# Fitting a helical minibinder to the loops of canopy homolog 1

A site made largely of loops poses a mixed chemical problem: a binder must cover hydrophobic side chains without leaving the nearby backbone and charged groups cut off from hydrogen-bond partners. An 88-residue minibinder faced such a site on protein canopy homolog 1 from Xenopus laevis.

Target sequence: KRDPILYCGACRALVDELLYEIRKVNPKKTVDVGSFRISPDGKQEQNKVPFAKSELYLTDVLEEICEKMNDYGLYVDPTTQEKSYKRFAPRDNEGIGSVDFKNFQFNPEESNSLKYACERVVEEHEDEVLSVITKENDNLADKLCTEETGLCKEYLHNEL

Starting binder: SEEEERRRRENFLFRMRILKKLLKLYKKHAGLPTDEVERKMEEIIESVKRGRSSDDALKELAEHVKEVMPEEYQELLLDMVEVVGQDN

Folding the sequences together gives this model.
Amino acid sequence: KRDPILYCGACRALVDELLYEIRKVNPKKTVDVGSFRISPDGKQEQNKVPFAKSELYLTDVLEEICEKMNDYGLYVDPTTQEKSYKRFAPRDNEGIGSVDFKNFQFNPEESNSLKYACERVVEEHEDEVLSVITKENDNLADKLCTEETGLCKEYLHNEL
Amino acid sequence: SEEEERRRRENFLFRMRILKKLLKLYKKHAGLPTDEVERKMEEIIESVKRGRSSDDALKELAEHVKEVMPEEYQELLLDMVEVVGQDN
């Protein structure tokens, strides 16, 4: 029923956009998580997390993140004919890069489908998104999209 | 067929908007001088909405890119124009 290429693509694009939003925030900015713990020396400790990975920030970002799917398109590898979703729009710090436009397909139906798939992923897996983004530091797309949700196949997990 | 022609026109117009968005980003992030091409694209979009052939419009756009864009960017933009004209 669900197109696995589409939903894997939406999941991976979601992580890409979340990581970009996290990178915009001062890495030294923190927030208190509201719990107090007393260390063995009697001093009161307060739990702090980076603001960029806080539930407050990430929940706010997730509200509109799927609008960014308009920056992604269906790419068809010219050698293997394999389909994937890739970002075609440059980010702020990217030059006019070597985007392989000739192998993208741009149709209104494909663009709408990616946005809706993203919205379904966020709605169904928000807890997994928050957990992976806050607990992990590396390979976040693989951890969320292959391991936690199964939206991508194991082959995509091995970046060999 | 009339449905196939409508679909091709809708795809052409959608892709023109994608290209226009990309040109605005290239200007903003890399300073590429895209204003003249963007104005031509808007004229072309309106003409196709009024019934002009998308094939004729595509030829006009390609020639305009060759006339106004720096040589170093012409291949990139012409590749993008070719994508607009894809029959899929």
């Amino acid at each position: 029923k669900r197109d696995p290429i589409l939903y894997c693509g939406a999941c991976r694009a979601l992580v890409d956009e979340l990581l970009y939003e996290i990178r915009k925030v001062n890495p030294k900015k923190t927030v208190d998580v509201g719990s107090f713990r007393i260390s063995p020396d009697g001093k009161q400790e307060q739990n702090k997390v980076p603001f960029a990975k806080s539930e407050l920030y990430l929940t706010d970002v997730l509200e509109e993140i799927c609008e960014k799917m308009n920056d992604y398109g269906l790419y068809v590898d010219p050698t293997t004919q394999e389909k994937s979703y890739k970002r075609f729009a440059p980010r702020d710090n990217e030059g006019i890069g070597s985007v392989d436009f000739k192998n993208f397909q741009f149709n209104p139906e494909e663009s709408n489908s990616l946005k809706y798939a993203c919205e379904r992923v966020v709605e169904e897996h928000e807890d997994e998104v928050l957990s992976v983004i806050t607990k992990e530091n590396d390979n976040l797309a693989d951890k969320l999209c292959t391991e936690e949700t199964g939206l991508c196949k194991e082959y995509l997990h091995n970046e060999l | 067929s009339e449905e196939e022609e409508r679909r091709r026109r809708e795809n052409f117009l959608f892709r023109m908007r994608i290209l226009k968005k990309l040109l605005k980003l290239y200007k903003k992030h890399a300073g590429l001088p895209t204003d003249e091409v963007e104005r031509k694209m808007e004229e072309i979009i309106e003409s196709v909405k009024r019934g002009r052939s998308s094939d004729d419009a595509l030829k006009e756009l390609a020639e305009h890119v060759k006339e106004v864009m720096p040589e170093e960017y012409q291949e990139l933009l012409l590749d993008m124009v070719e994508v607009v004209g894809q029959d899929n």

All structures and outcomes here were computed predictions, not laboratory measurements. Each round was made from and compared with the parent sequence, the best design up to that point. Residues belong to the binder unless marked as the target's.

## Round 1: R39E

R39, in helix 2, had no stable contact with the target. Put simply, R39E left the binder predicted to stick about as before, and it was not kept. Glutamate found no partner either, suggesting that the charge reversal lay too far away to matter.

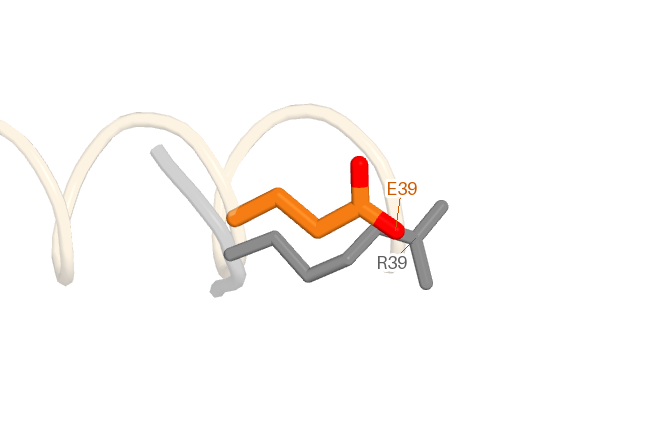
R39E is shown with the old side chain gray and the new one orange; target residues, blue in other close-ups, are too distant to appear. The close-ups each come from a single predicted structure, whose polar contacts are dashed; some don't hold up in repeat predictions, and the text doesn't count them.

## Round 2: N11I

N11, in helix 1, grazed target N107 and P108. N11I slightly enhanced predicted affinity and entered the parent sequence. Isoleucine also brushed target F106, so a nonpolar side chain may have better suited the edge of this aromatic and proline surface.

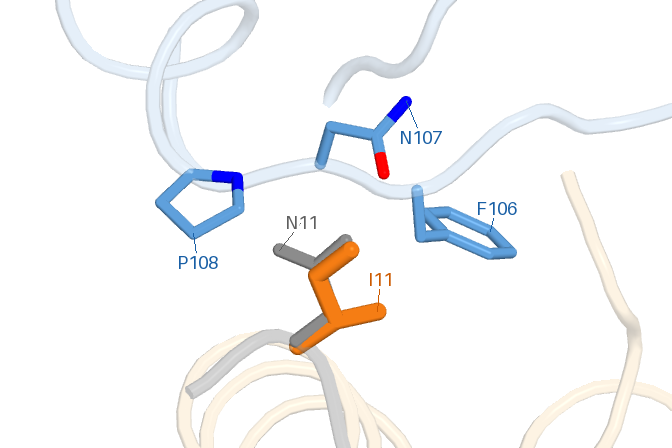
N11I is shown with target F106, N107 and P108.

## Round 3: I11N+A30G+M69V

I11 lightly touched target F106, N107 and P108, A30 in helix 1 rested on target I96, and loop residue M69 had no steady partner. The predicted effect on binding was negative, and the parent sequence stood. N11 no longer reached target F106, and G30 only skimmed target I96. Undoing N11I probably contributed, and glycine may also have loosened the helix.

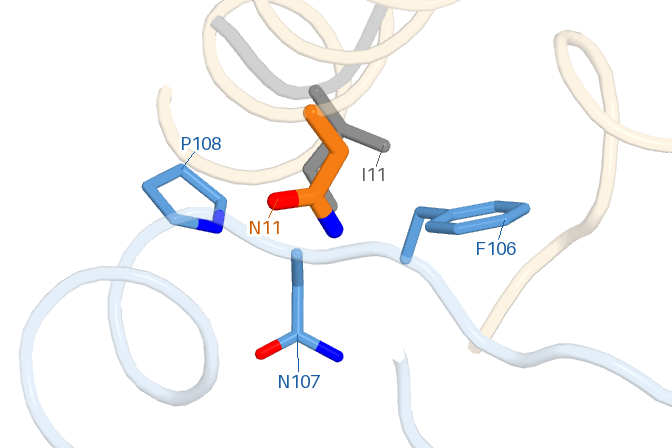
I11N is shown with target F106, N107 and P108.

## Round 4: H29Q+S47A+E60D

H29, in helix 1, lay against target D92, while S47 (helix 2) and E60 (helix 3) were off the interface. Set against the parent sequence, the variant was indistinguishable in modelled binding and was dropped. Q29 met target P90 and hydrogen-bonded to the target R91 backbone, but Y26 left that proline, perhaps an even trade.

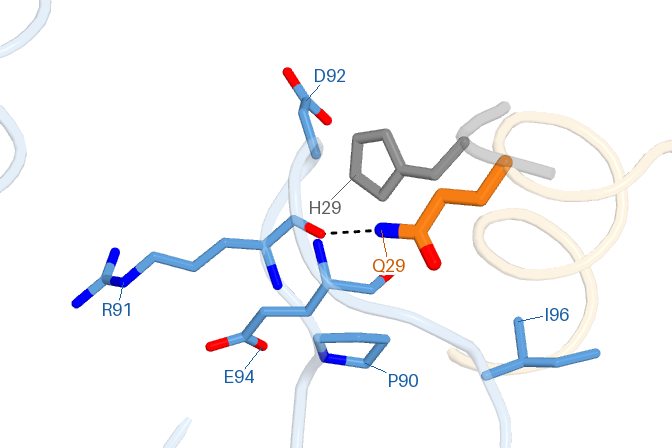
H29Q is shown with target P90, R91 and D92.

## Round 5: F14H+S54E+H64F

F14, in helix 1, covered target F106, N107, P108 and S111; S54 and H64, in helix 3, made no lasting contact. The variant was expected to stick about as tightly as before and was not adopted. The smaller, more polar H14 retained only target N107 and P108. The contacts do not explain why this was tolerated.

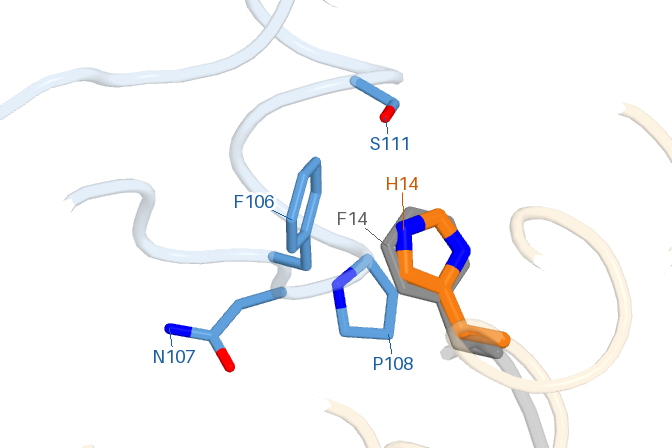
F14H is shown with target F106, N107, P108 and S111.

## Round 6: I44L+H64F+Q86R

Loop residue Q86 hydrogen-bonded to the target K102 backbone, while I44 (helix 2) and H64 lay outside the interface. The substitutions slightly enhanced computed affinity, and all were carried forward. The longer R86 reached the backbone of both target K102 and F104. L44 and F64 stayed out of contact but could have altered the binder's own packing, so credit cannot be assigned.

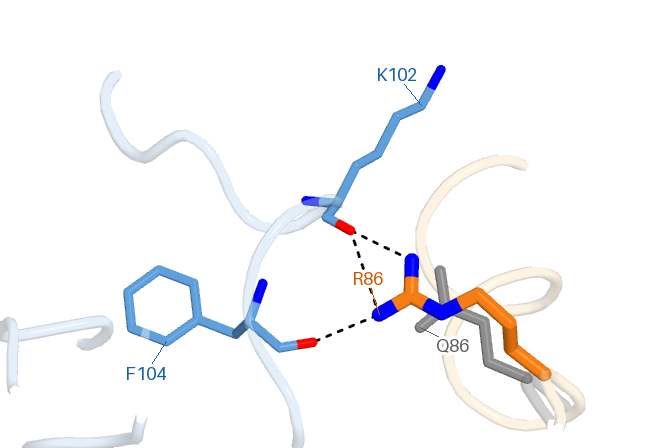
Q86R is shown with target K102 and F104.

## Round 7: L25I+H29N+L32V

Toward the end of helix 1, L25 touched target A89 and H29 hydrogen-bonded to target D92; L32, in the following loop, met target I96. The effect on predicted binding was positive, and this became the parent sequence.

I25 shifted to target P90, and V32 kept target I96, although A30 lost it. N29 lay against target D92 and G95 and hydrogen-bonded to the backbone of target R91 and G95. Together the new side chains may have fitted this target loop more closely.

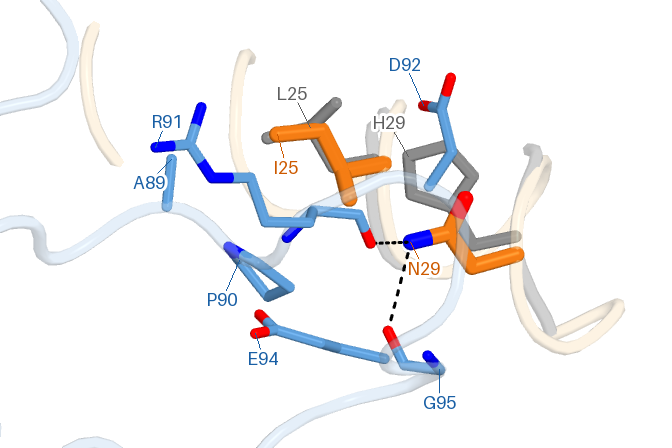
H29N and L25I are shown with target A89, P90, R91, D92 and G95.

## Round 8: R86E

R86 bonded to the backbone of target K102 and F104. Compared with the parent sequence, R86E was indistinguishable in predicted binding, so arginine stayed. E86 merely grazed target K102, which suggests that those hydrogen bonds added little, perhaps because water could replace them.

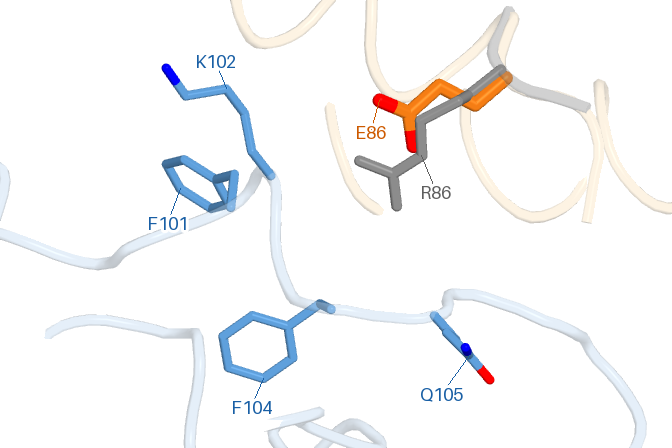
R86E is shown with target F101, K102, F104 and Q105.

## Round 9: E10R+N29H+L61M

E10, in helix 1, skimmed target P108, N29 held the target R91 and G95 backbone, and L61 (helix 3) had no steady contact. Put simply, this binder was predicted to stick less tightly, and it was set aside. R10 formed a salt bridge to target E109 while R7 lost its own, so one ion pair simply replaced another. H29 kept only target D92, and I25 left target P90. No single cause was isolated.

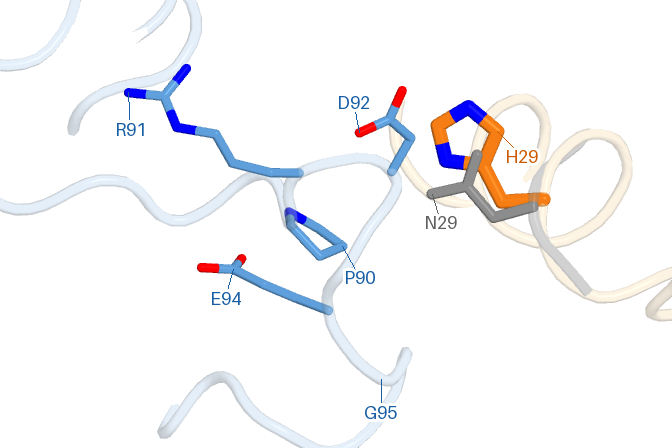
N29H is shown with target R91, D92 and G95.

## Round 10: F14L+N29R+N88H

F14 covered the patch around target F106, N29 bonded to target backbone, and terminal N88 brushed target Q105 and N107. The substitutions greatly reduced predicted affinity and were discarded.

R29 made a salt bridge with target D92 and hydrogen bonds along the surrounding backbone, and H88 settled on target Q105. However, L14 lost target F106, and I25 lost target P90. Polar contacts carry a cost in shed water and may not have repaid the lost packing.

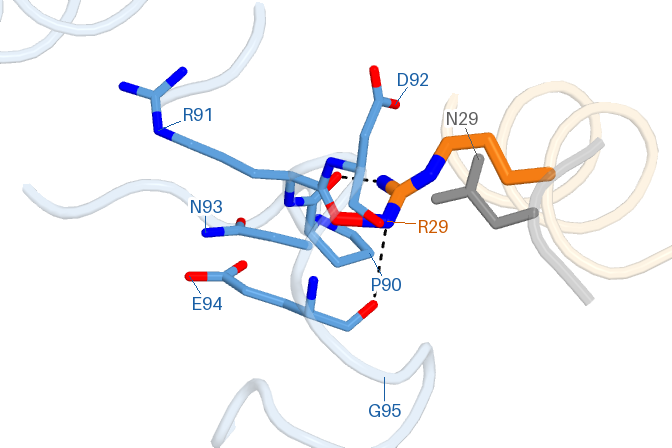
N29R is shown with target P90, R91, D92 and E94.

## Round 11: E10D+Y26F+R86Y

Y26, in helix 1, spanned target P90 and I96; E10 grazed target P108, and R86 bonded to target backbone. The modelled effect on binding was negative, leaving the parent sequence in place. F26 kept only target I96, Y86 leaned on target K102 without the hydrogen bonds, and D10 changed little. Since R86E had been tolerated, removing the hydroxyl of Y26 is a plausible but unproven cause.

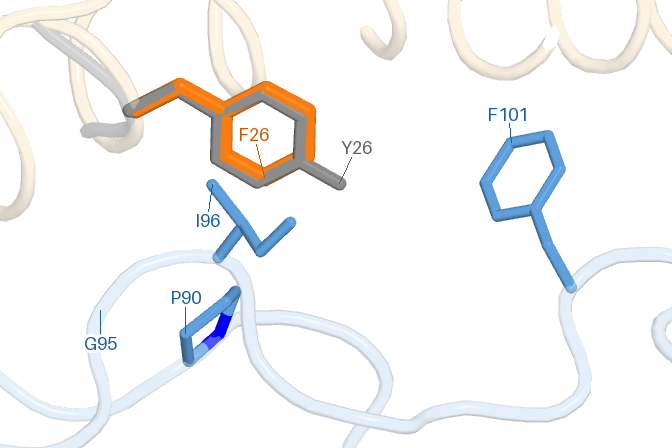
Y26F is shown with target P90, G95, I96 and F101.

## Round 12: L22Y

L22, in helix 1, nestled among target F88, A89 and F101. Set against the parent sequence, L22Y was far inferior in computed binding and was rejected. Tyrosine kept those neighbors, added target P90 and hydrogen-bonded to the target F88 and A89 backbone. These added contacts do not explain the loss; the bulky, polar-tipped ring probably suited this hydrophobic space poorly.

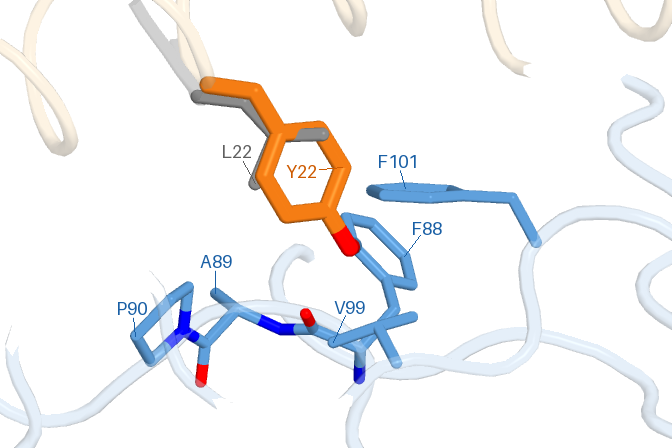
L22Y is shown with target F88, A89, P90 and F101.

## Round 13: F14G+L22F+Y26I

F14, L22 and Y26 formed a stripe along helix 1, covering target residues including F106, F88 and P90. This binder was predicted to stick far less tightly and was not kept. G14 and I26 scarcely reached the target, and F22 exchanged target A89 and F101 for F106. The binder shifted, and R15 lost target F106 and N107. Reshaping so much of the stripe likely unseated the helix.

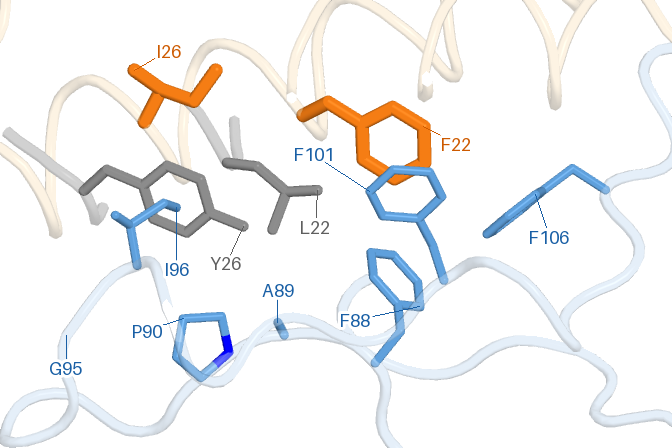
L22F and Y26I are shown with target F88, P90, I96, F101 and F106.

## Round 14: N29H

N29 hydrogen-bonded to the backbone of target R91 and G95. N29H was neutral with respect to predicted affinity, and asparagine remained. H29 simply rested on target D92, while Y26 gained target F101. The hydrogen bonds thus seemed dispensable, and N29H alone did not account for round 9.

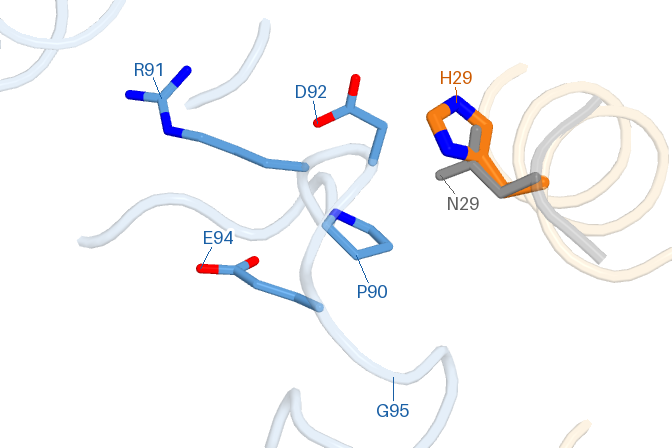
N29H is shown with target P90, R91, D92 and G95.

## Round 15: I25L

I25 sat against target P90. The effect of I25L on modelled binding was neutral, and isoleucine stayed. Leucine met the same proline, so either isomer apparently served. The gain in round 7 may therefore have come from L32V, never tried alone, or from the combination.

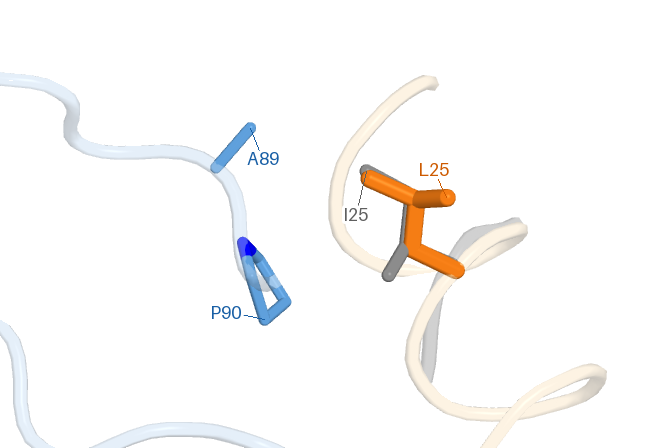
I25L is shown with target A89 and P90.

## Round 16: R17N+E46D+R86E

R17 (helix 1) and E46 (helix 2) lacked steady contacts, while R86 held the target K102 and F104 backbone. Beside the parent sequence, the variant was indistinguishable in predicted binding and was not retained. E86 lost the hydrogen bonds, and E82 formed a salt bridge with target K102. Position 86 again appeared tolerant.

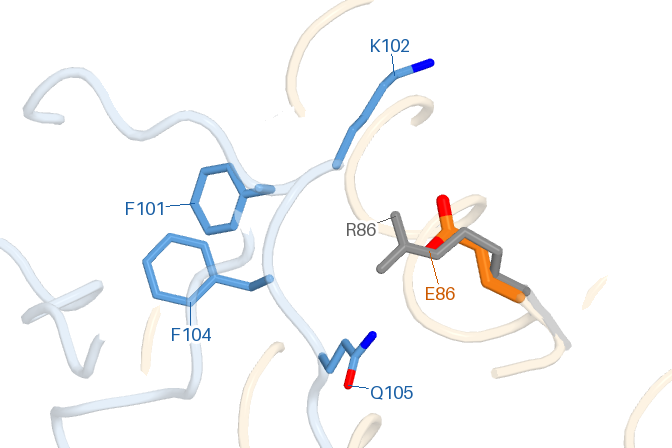
R86E is shown with target K102 and F104.

## Round 17: I25L+S53E+D87N

I25 touched target P90; loop residues S53 and D87 had no stable target partners. This binder was expected to stick less tightly and was dropped. L25 kept the proline, but N29 moved from target G95 to E94, and R86 lost target F104. Because I25L alone was neutral, the loop substitutions or the combination probably acted indirectly.

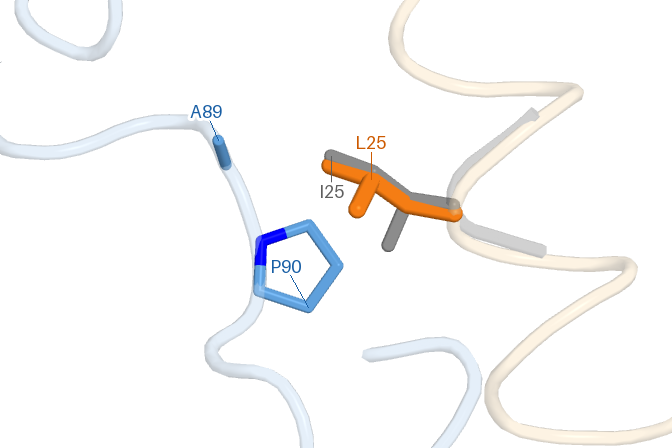
I25L is shown beside target A89 and P90.

## Round 18: Y26V

Y26 bridged target P90 and I96. Y26V reduced predicted affinity, so tyrosine stayed. V26 reached only target I96, and N29 again slipped from target G95 to E94. Valine was probably too short to span this loop, and it is also a poor helix former.

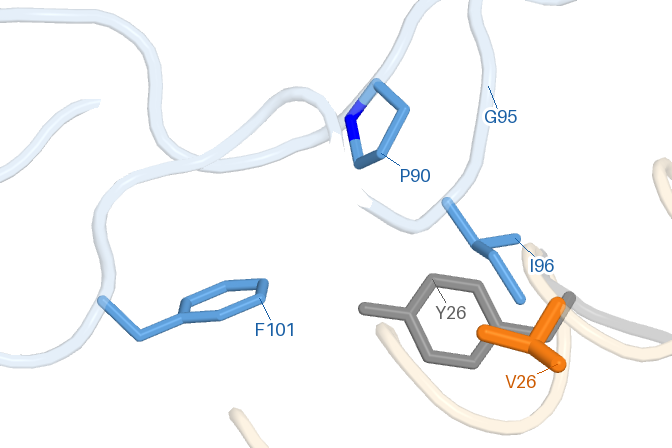
Y26V is shown with target P90, G95, I96 and F101.

## The resulting design: N11I+L25I+H29N+L32V+I44L+H64F+Q86R

The best design was the parent sequence established in round 7. It was predicted to bind far better than the start, with a confidently modelled interface.

Final binder: SEEEERRRREIFLFRMRILKKLLKIYKKNAGVPTDEVERKMEELIESVKRGRSSDDALKELAEFVKEVMPEEYQELLLDMVEVVGRDN

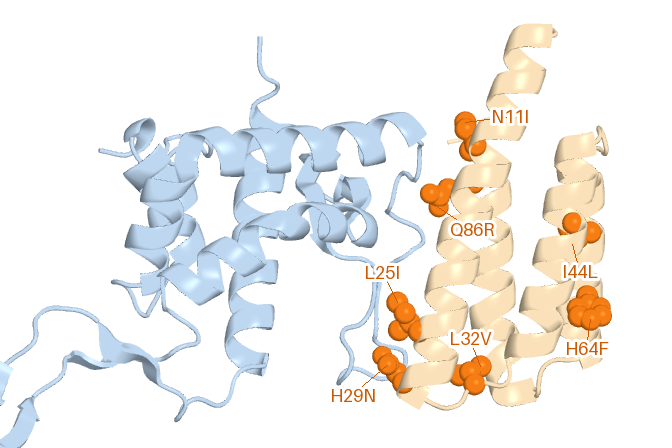
The final complex is shown with the target pale blue, the binder pale orange and side chains that differ from the start as orange spheres.

## What this target wants from a binder

The predictions favored a hydrophobic stripe on helix 1: F14 and I18 over target F106, leucine at 22 among target F88, A89 and F101, isoleucine or leucine at 25, and tyrosine at 26 across target P90 and I96. Isoleucine at 11 helped slightly. V32 and L76 covered target I96, while M80 and V83 met target F101.

Around this stripe, R7, K21 and K28 paired with target E109, D71 and D92 respectively, and R15 hydrogen-bonded to target F106 and N107, though none of these was varied. Position 29 accepted asparagine or histidine, and 86 accepted arginine or glutamate.

The predictions disfavored tyrosine at 22 and valine at 26. Less certainly, since each came with other substitutions, they disfavored phenylalanine at 22 or 26, isoleucine at 26, arginine at 29, glycine at 30 and a nonaromatic residue at 14. Overall, they favored preserving hydrophobic fit over adding hydrogen bonds.